Side-chain replacements in a nanobody designed against a BsuPI domain protein

The target, an intracellular proteinase inhibitor BsuPI domain-containing protein from Paenibacillaceae, has the sequence: MKYAFILILVFTVACTQTNRVPKEEDFVVTVKAVDESLKSNEGIEIVAGLVNKSKNNIKILHGSPLIHVQIYDEQNKPLISIFAIDQIGIYHNIQPDEFYNADIKSFNGGKRMIKVEKPGKYTLVATASFSIELSGKERKDFKVLSEPVEIIVE

The starting nanobody has the sequence: EVQLVESGGGLVQAGGSLRLSCAASGFTFSSGQMTWYRQAPGKEREWVAAILSGGLTFYADSVKGRFTISRDNSKNTVYLQMNSLKPEDTAVYYCNVRLKRGSSYIRSYWGQGTQVTVSS

Computed backbone of the complex, before any changes:
Amino acid sequence: MKYAFILILVFTVACTQTNRVPKEEDFVVTVKAVDESLKSNEGIEIVAGLVNKSKNNIKILHGSPLIHVQIYDEQNKPLISIFAIDQIGIYHNIQPDEFYNADIKSFNGGKRMIKVEKPGKYTLVATASFSIELSGKERKDFKVLSEPVEIIVE
Amino acid sequence: EVQLVESGGGLVQAGGSLRLSCAASGFTFSSGQMTWYRQAPGKEREWVAAILSGGLTFYADSVKGRFTISRDNSKNTVYLQMNSLKPEDTAVYYCNVRLKRGSSYIRSYWGQGTQVTVSS
Repeated sequence: MKYAFILILVFTVACTQTNRVPKEEDFVVTVKAVDESLKSNEGIEIVAGLVNKSKNNIKILHGSPLIHVQIYDEQNKPLISIFAIDQIGIYHNIQPDEFYNADIKSFNGGKRMIKVEKPGKYTLVATASFSIELSGKERKDFKVLSEPVEIIVE
Repeated sequence: EVQLVESGGGLVQAGGSLRLSCAASGFTFSSGQMTWYRQAPGKEREWVAAILSGGLTFYADSVKGRFTISRDNSKNTVYLQMNSLKPEDTAVYYCNVRLKRGSSYIRSYWGQGTQVTVSS
């Protein structure tokens, strides 16, 4: 009875009541530079995270990194963004309005750092990649972009 | 003075198309990042599509493959071609420009918005 009720409730929450299948618009990805003064050839700290804008807890599955940050120069050329291949298997229950920054544990020093060689205007675009398990072992994959964010490096 | 004026909104049936325009003045048109935002009743304003000064484009996931942003520098105008419209696309659509002001200051400028209504 108690176990069956819990199982039914979880299944119902995922599938039948206020638990419609999540959509990309239920999520927001944000990215920003932390420091007020950004200088070329120095480390620039970037904070990026995933926000659940729905009214429901959503269980997500993602690898490492959850979020990739791409940088473009003023000519819209991408700067090199080499990263380790994802390892799958991280589950997280992202609560309404929670700012989830899973990747901080994956970086040395606990910070996402970038460096650019030249002064100028740059654009940051963050992408979160994750999945939601549906009933019947099916999954829905998500790839959610942040709006482009400009920064000025001196 | 920076000015942005949106036009082209209206009522359209689901599956239809609209083309929005944003006429810009008061700045070097090719130097700004232009972004379309939308706001549905009771919801936060959300970005839809952006075109960078160098022409690279980005789309929110909810519109990717259906909407196309473009610019015409000879007319100082940014466009949003909206195809395969859904009732969920119903919103006021706003044009935005981000401009460098000074050595480290970026300022955002907004138009008045144009209403798009998609009926089932």

The site consists mainly of target strands bearing Tyr72, Lys121, Thr123, Val125, Leu145, Glu150 and Ile152, with loops that supply Asn76, Glu147 and Pro148. The nanobody meets it with its framework and its complementarity-determining regions (CDRs). Residues are numbered sequentially along each chain, not by an antibody scheme. All structures and outcomes here are model predictions, and none is an experimental result. Each variant is compared with the template, meaning the best design so far, which is initially the starting nanobody.

Ile106Tyr, in CDR3, is predicted to weaken binding. Isoleucine lies against target Glu150 and Ile152, whereas tyrosine keeps only Ile152. The binder also loses the contact of Gln33 with target Glu150 and the salt bridge from Arg98 to target Glu147, though its Ser104 gains a hydrogen bond to target Glu154. The larger ring may disturb the fit of its neighbors.

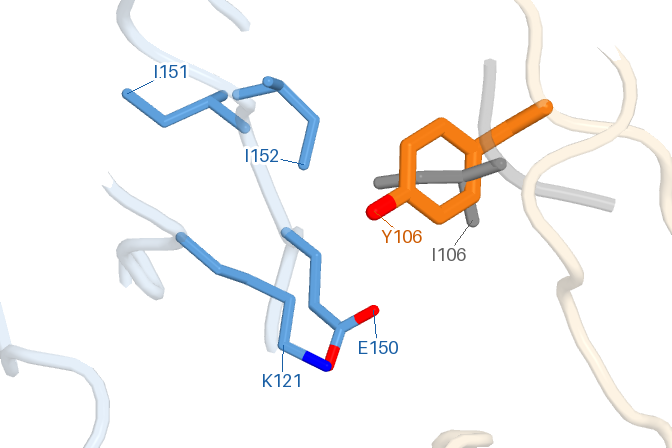
Ile106Tyr beside target Lys121, Glu150, Ile151 and Ile152, with the old side chain in gray, the new one in orange and target residues in blue. Each close-up shows one of several predicted models, with close polar atoms joined by dashes; a bond that most other predictions lack is treated as absent in the text.

The calculation disfavors Arg98Ser, also in CDR3. Arginine forms a salt bridge with target Glu147, while the short, neutral serine only grazes target Glu150. Binder Phe58 picks up a contact with target Leu145, but this apparently does not make up for the lost charge pair.

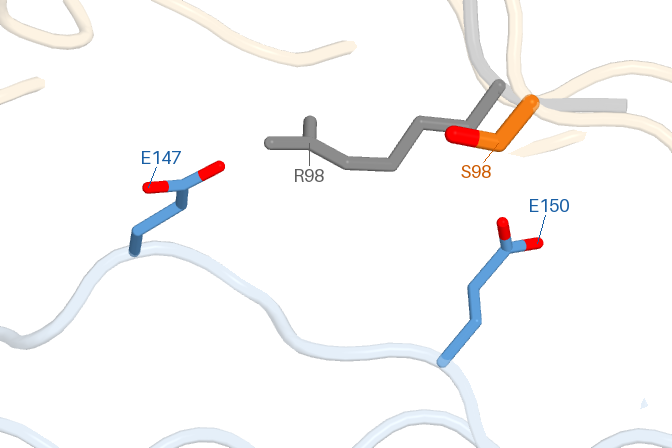
Arg98Ser with target Glu147 and Glu150.

Weaker binding is predicted for Lys100Phe. This CDR3 lysine rests on target Ile152, and phenylalanine reaches both Ile152 and Glu150. However, binder Ile106 loses those same partners, and binder Leu52 parts from target Asn76. The ring seems to take over a surface that was already covered.

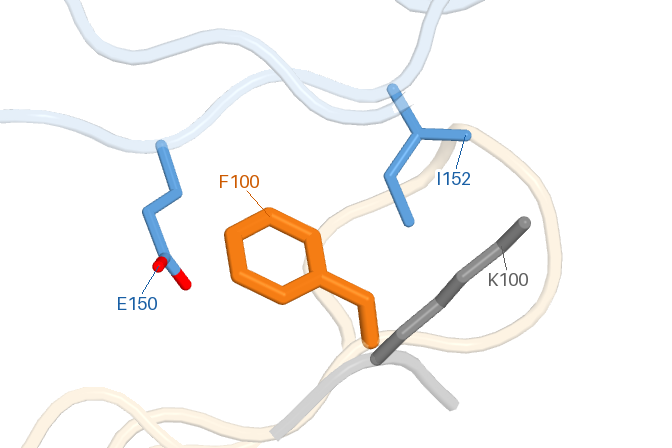
Lys100Phe with target Glu150 and Ile152, the old binder superimposed on the new pose.

Gly54Tyr, in CDR2, is strongly disfavored by the calculation. In the template, the glycine backbone hydrogen-bonds to target Asn76. The variant has no reliable pose, so its contacts cannot be described. Glycine needs little room and adopts backbone angles that are difficult for other residues, and either property could matter this close to the target loop.

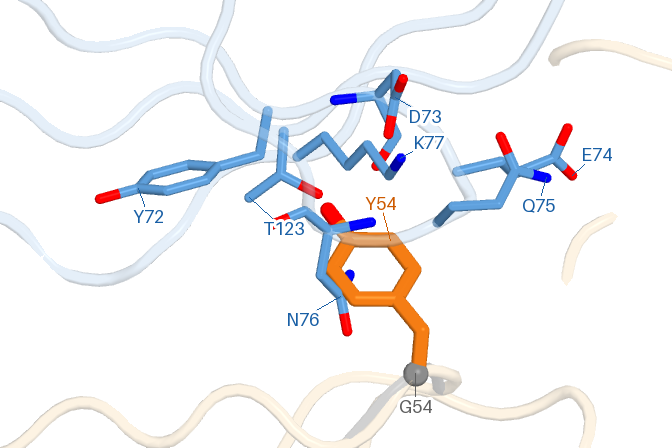
Gly54Tyr superimposed on the template's pose, with target residues Tyr72 to Lys77 and Thr123.

Phe58Tyr is predicted to weaken binding greatly. The CDR2 phenylalanine sits against target Tyr72, Val125 and Pro148, a largely nonpolar patch, and the tyrosine variant cannot be placed with confidence. Only a hydroxyl is added, which suggests that the patch has no room for it or no partner to replace the water it would shed.

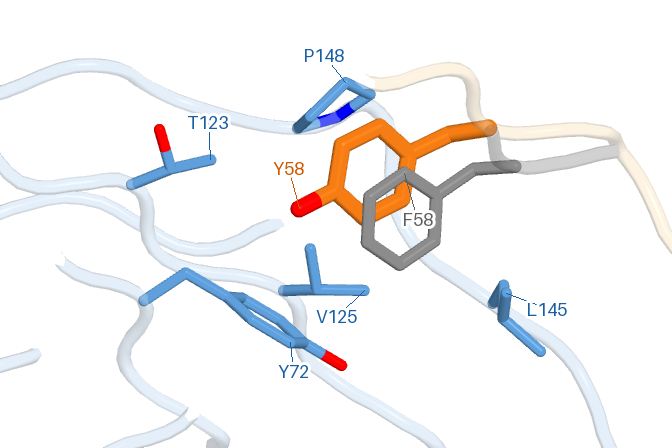
Phe58Tyr with target Tyr72, Thr123, Val125, Leu145 and Pro148.

For Leu52Trp, the prediction is much weaker binding. Leucine, in CDR2, fits against target Asn76 and Thr123, while tryptophan leaves the pose uncertain. Its rigid double ring is plausibly too large for the space.

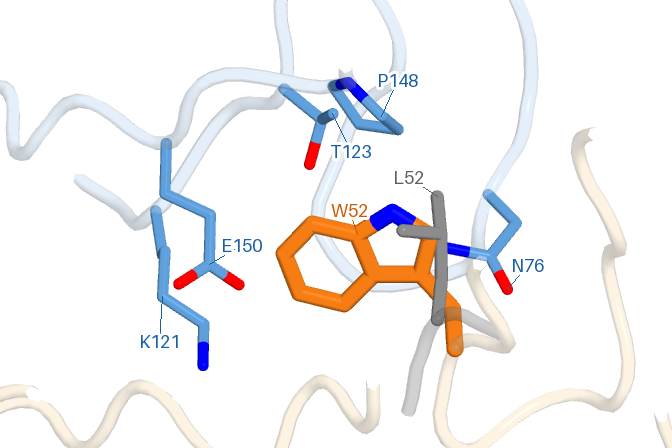
Leu52Trp superimposed on the template's pose, with target Asn76, Lys121, Thr123, Pro148 and Glu150.

The calculation also heavily disfavors Leu52Ala, which yields no dependable pose. A methyl group is probably too short to reach target Asn76 and Thr123 as leucine does, so simply avoiding bulk is not enough here.

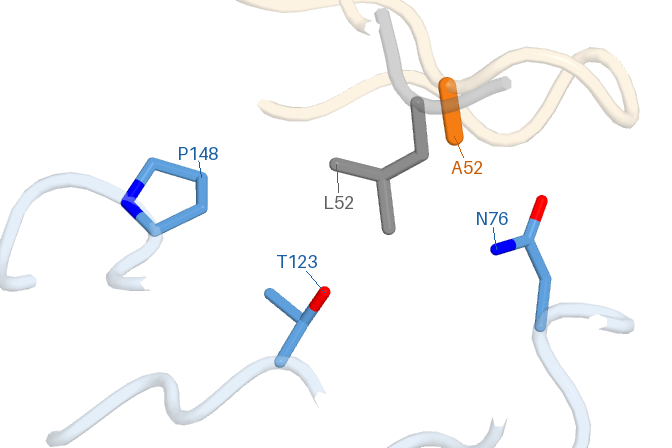
Leu52Ala superimposed on the template's pose, with target Asn76, Thr123 and Pro148.

Leu52Val is predicted to weaken binding, though less severely. Valine touches target Pro148 instead of Asn76 and Thr123, and the interface rearranges. Binder Ser53 gains hydrogen bonding to target Glu150, and binder Phe58 reaches target Thr123. Meanwhile, binder Asp61 loses target Val144 and its hydrogen bond to the Leu145 backbone, and binder Ile106 loses target Glu150. Taken together, the replacements at position 52 suggest that leucine's length and shape both matter.

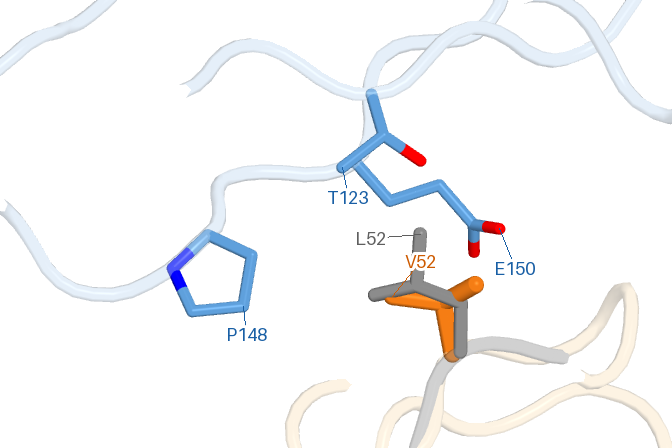
Leu52Val with target Thr123, Pro148 and Glu150, the old binder superimposed on the new pose.

A large loss of binding strength is predicted for Gly55Leu. Like its CDR2 neighbor, this glycine makes a backbone hydrogen bond to target Asn76. No trustworthy pose emerges with leucine, whose side chain may crowd the asparagine or strain the turn.

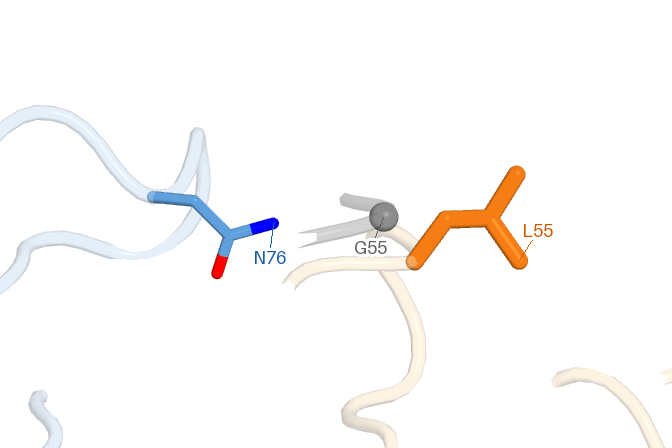
Gly55Leu with target Asn76.

Gly54Leu is disfavored by the calculation. Leucine finds a contact with target Gln75, but the backbone hydrogen bond to target Asn76 disappears, as does binder Leu52's contact with that asparagine. The penalty is smaller than for tyrosine, yet both results are consistent with a side chain here hindering the close approach of CDR2.

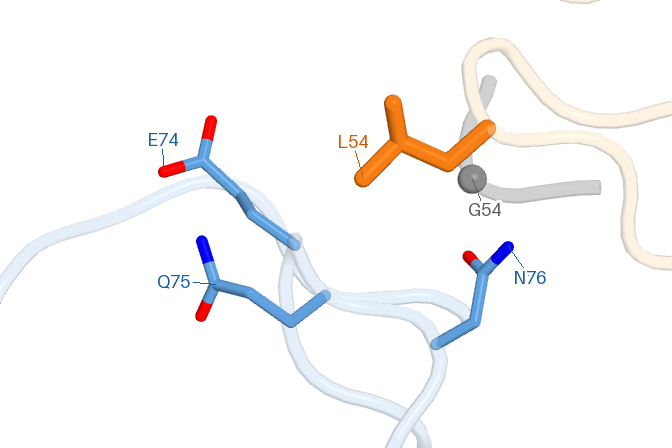
Gly54Leu with target Glu74, Gln75 and Asn76.

Leu56Ser is predicted to weaken binding sharply. The CDR2 leucine covers target Tyr72 and Asn76, and with serine the model finds no convincing arrangement. A small polar side chain presumably cannot replace leucine's nonpolar packing against the tyrosine ring.

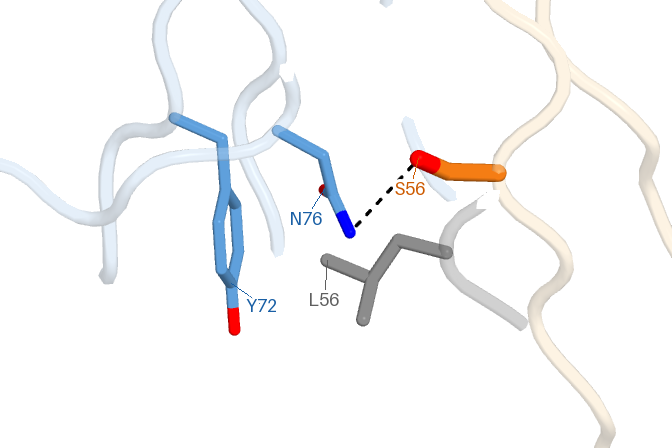
Leu56Ser with target Tyr72 and Asn76.

The calculation goes against Lys100Leu. Both side chains rest on target Ile152, so the contacts do not explain the result. Leucine and phenylalanine each remove a positive charge near the target's glutamates, which may be a cost they share.

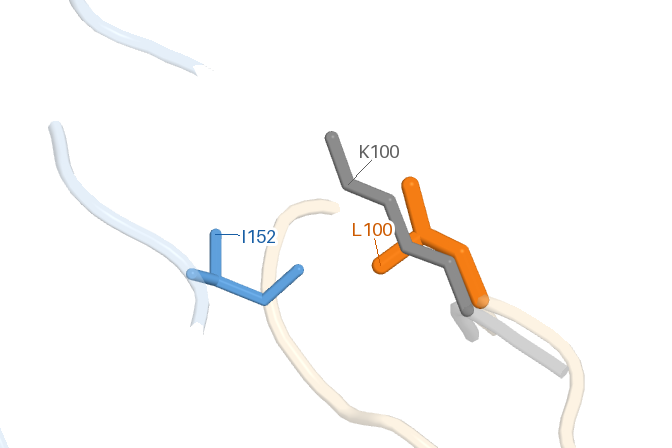
Lys100Leu with target Ile152.

Tyr105Ile, in CDR3, is predicted to strengthen binding, and this variant becomes the template. Neither side chain does more than brush target Ile152. The adjacent binder Ile106, however, gains a contact with target Ile151, while binder Asp61 loses one with target Val144. The benefit may be indirect, with the smaller, branched residue letting CDR3 settle against the target strand.

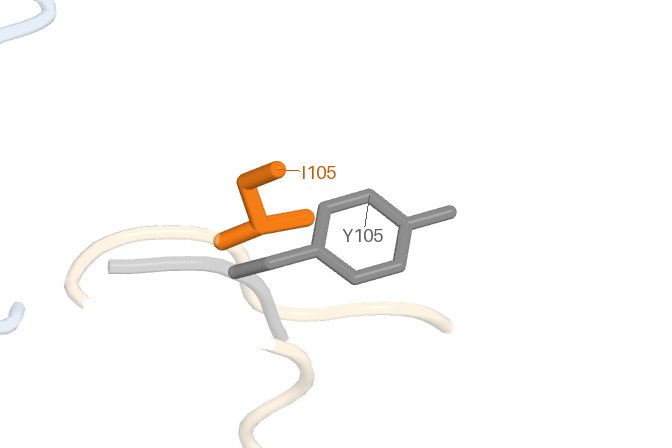
Tyr105Ile, with no target residue close enough to be drawn.

On this template, Ser104Asn is disfavored by the calculation. The CDR3 serine only skims target Ile152 and Glu154, whereas asparagine lies against Glu154 and hydrogen-bonds to it. These contacts do not account for the outcome, although an exposed hydrogen bond often gains little because water can satisfy the same groups.

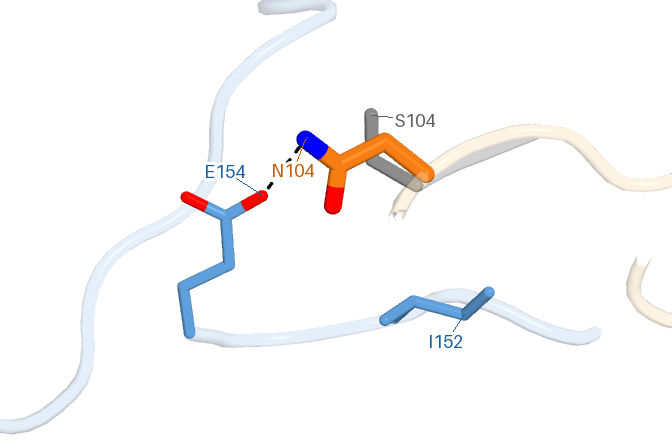
Ser104Asn with target Ile152 and Glu154.

Stronger binding is predicted for Arg98Lys, which is added to the template alongside Tyr105Ile. Lysine keeps the salt bridge that arginine makes with target Glu147. Together with the serine result, this points to a need for a positive charge that can reach the glutamate. The contacts do not show why lysine is preferred, though its smaller charged group may fit more easily.

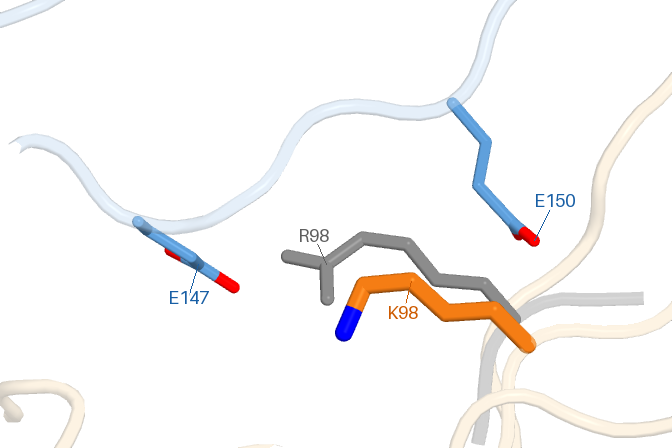
Arg98Lys with target Glu147 and Glu150.

The best design overall is Arg98Lys/Tyr105Ile. It is predicted to bind more strongly than the starting nanobody, and its modelled interface is moderately confident.

Its sequence is: EVQLVESGGGLVQAGGSLRLSCAASGFTFSSGQMTWYRQAPGKEREWVAAILSGGLTFYADSVKGRFTISRDNSKNTVYLQMNSLKPEDTAVYYCNVKLKRGSSIIRSYWGQGTQVTVSS

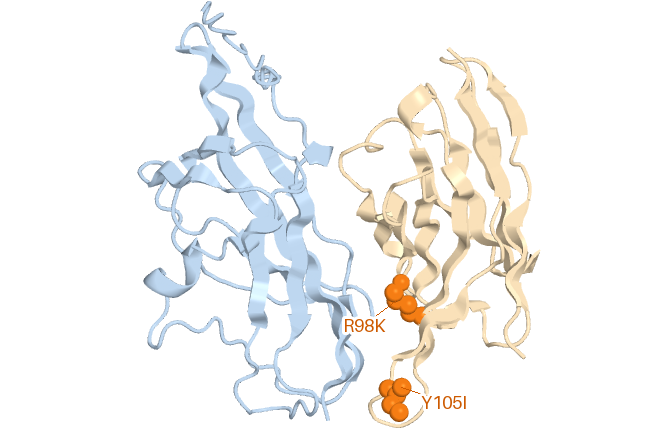
The final complex, with the target in pale blue, the binder in pale orange and the side chains introduced by Arg98Lys/Tyr105Ile as orange spheres.

Against this target, the predictions favor a closely fitted CDR2. This means glycines at binder positions 54 and 55, whose backbones hydrogen-bond to target Asn76, and leucines at 52 and 56 to cover target Thr123, Asn76 and Tyr72. It also means phenylalanine at 58 on the patch formed by target Tyr72, Val125 and Pro148. In the framework, binder Tyr37 hydrogen-bonds to target Glu147, and binder Trp47 lies along target Leu145 to Pro148, although neither was varied.

In CDR3, the predictions favor a positive residue at 98 facing target Glu147, with lysine ahead of arginine. They also favor lysine at 100 and isoleucine at 106 against target Ile152, with serine at 104 and isoleucine at 105 on the margin. They argue against bulky side chains in place of the CDR2 glycines, resizing Leu52, adding polarity at 56 or 58, removing the charge at 98 or 100, and placing aromatic rings at 100 or 106. A new contact is not by itself a sign of improvement, particularly when it displaces an existing one.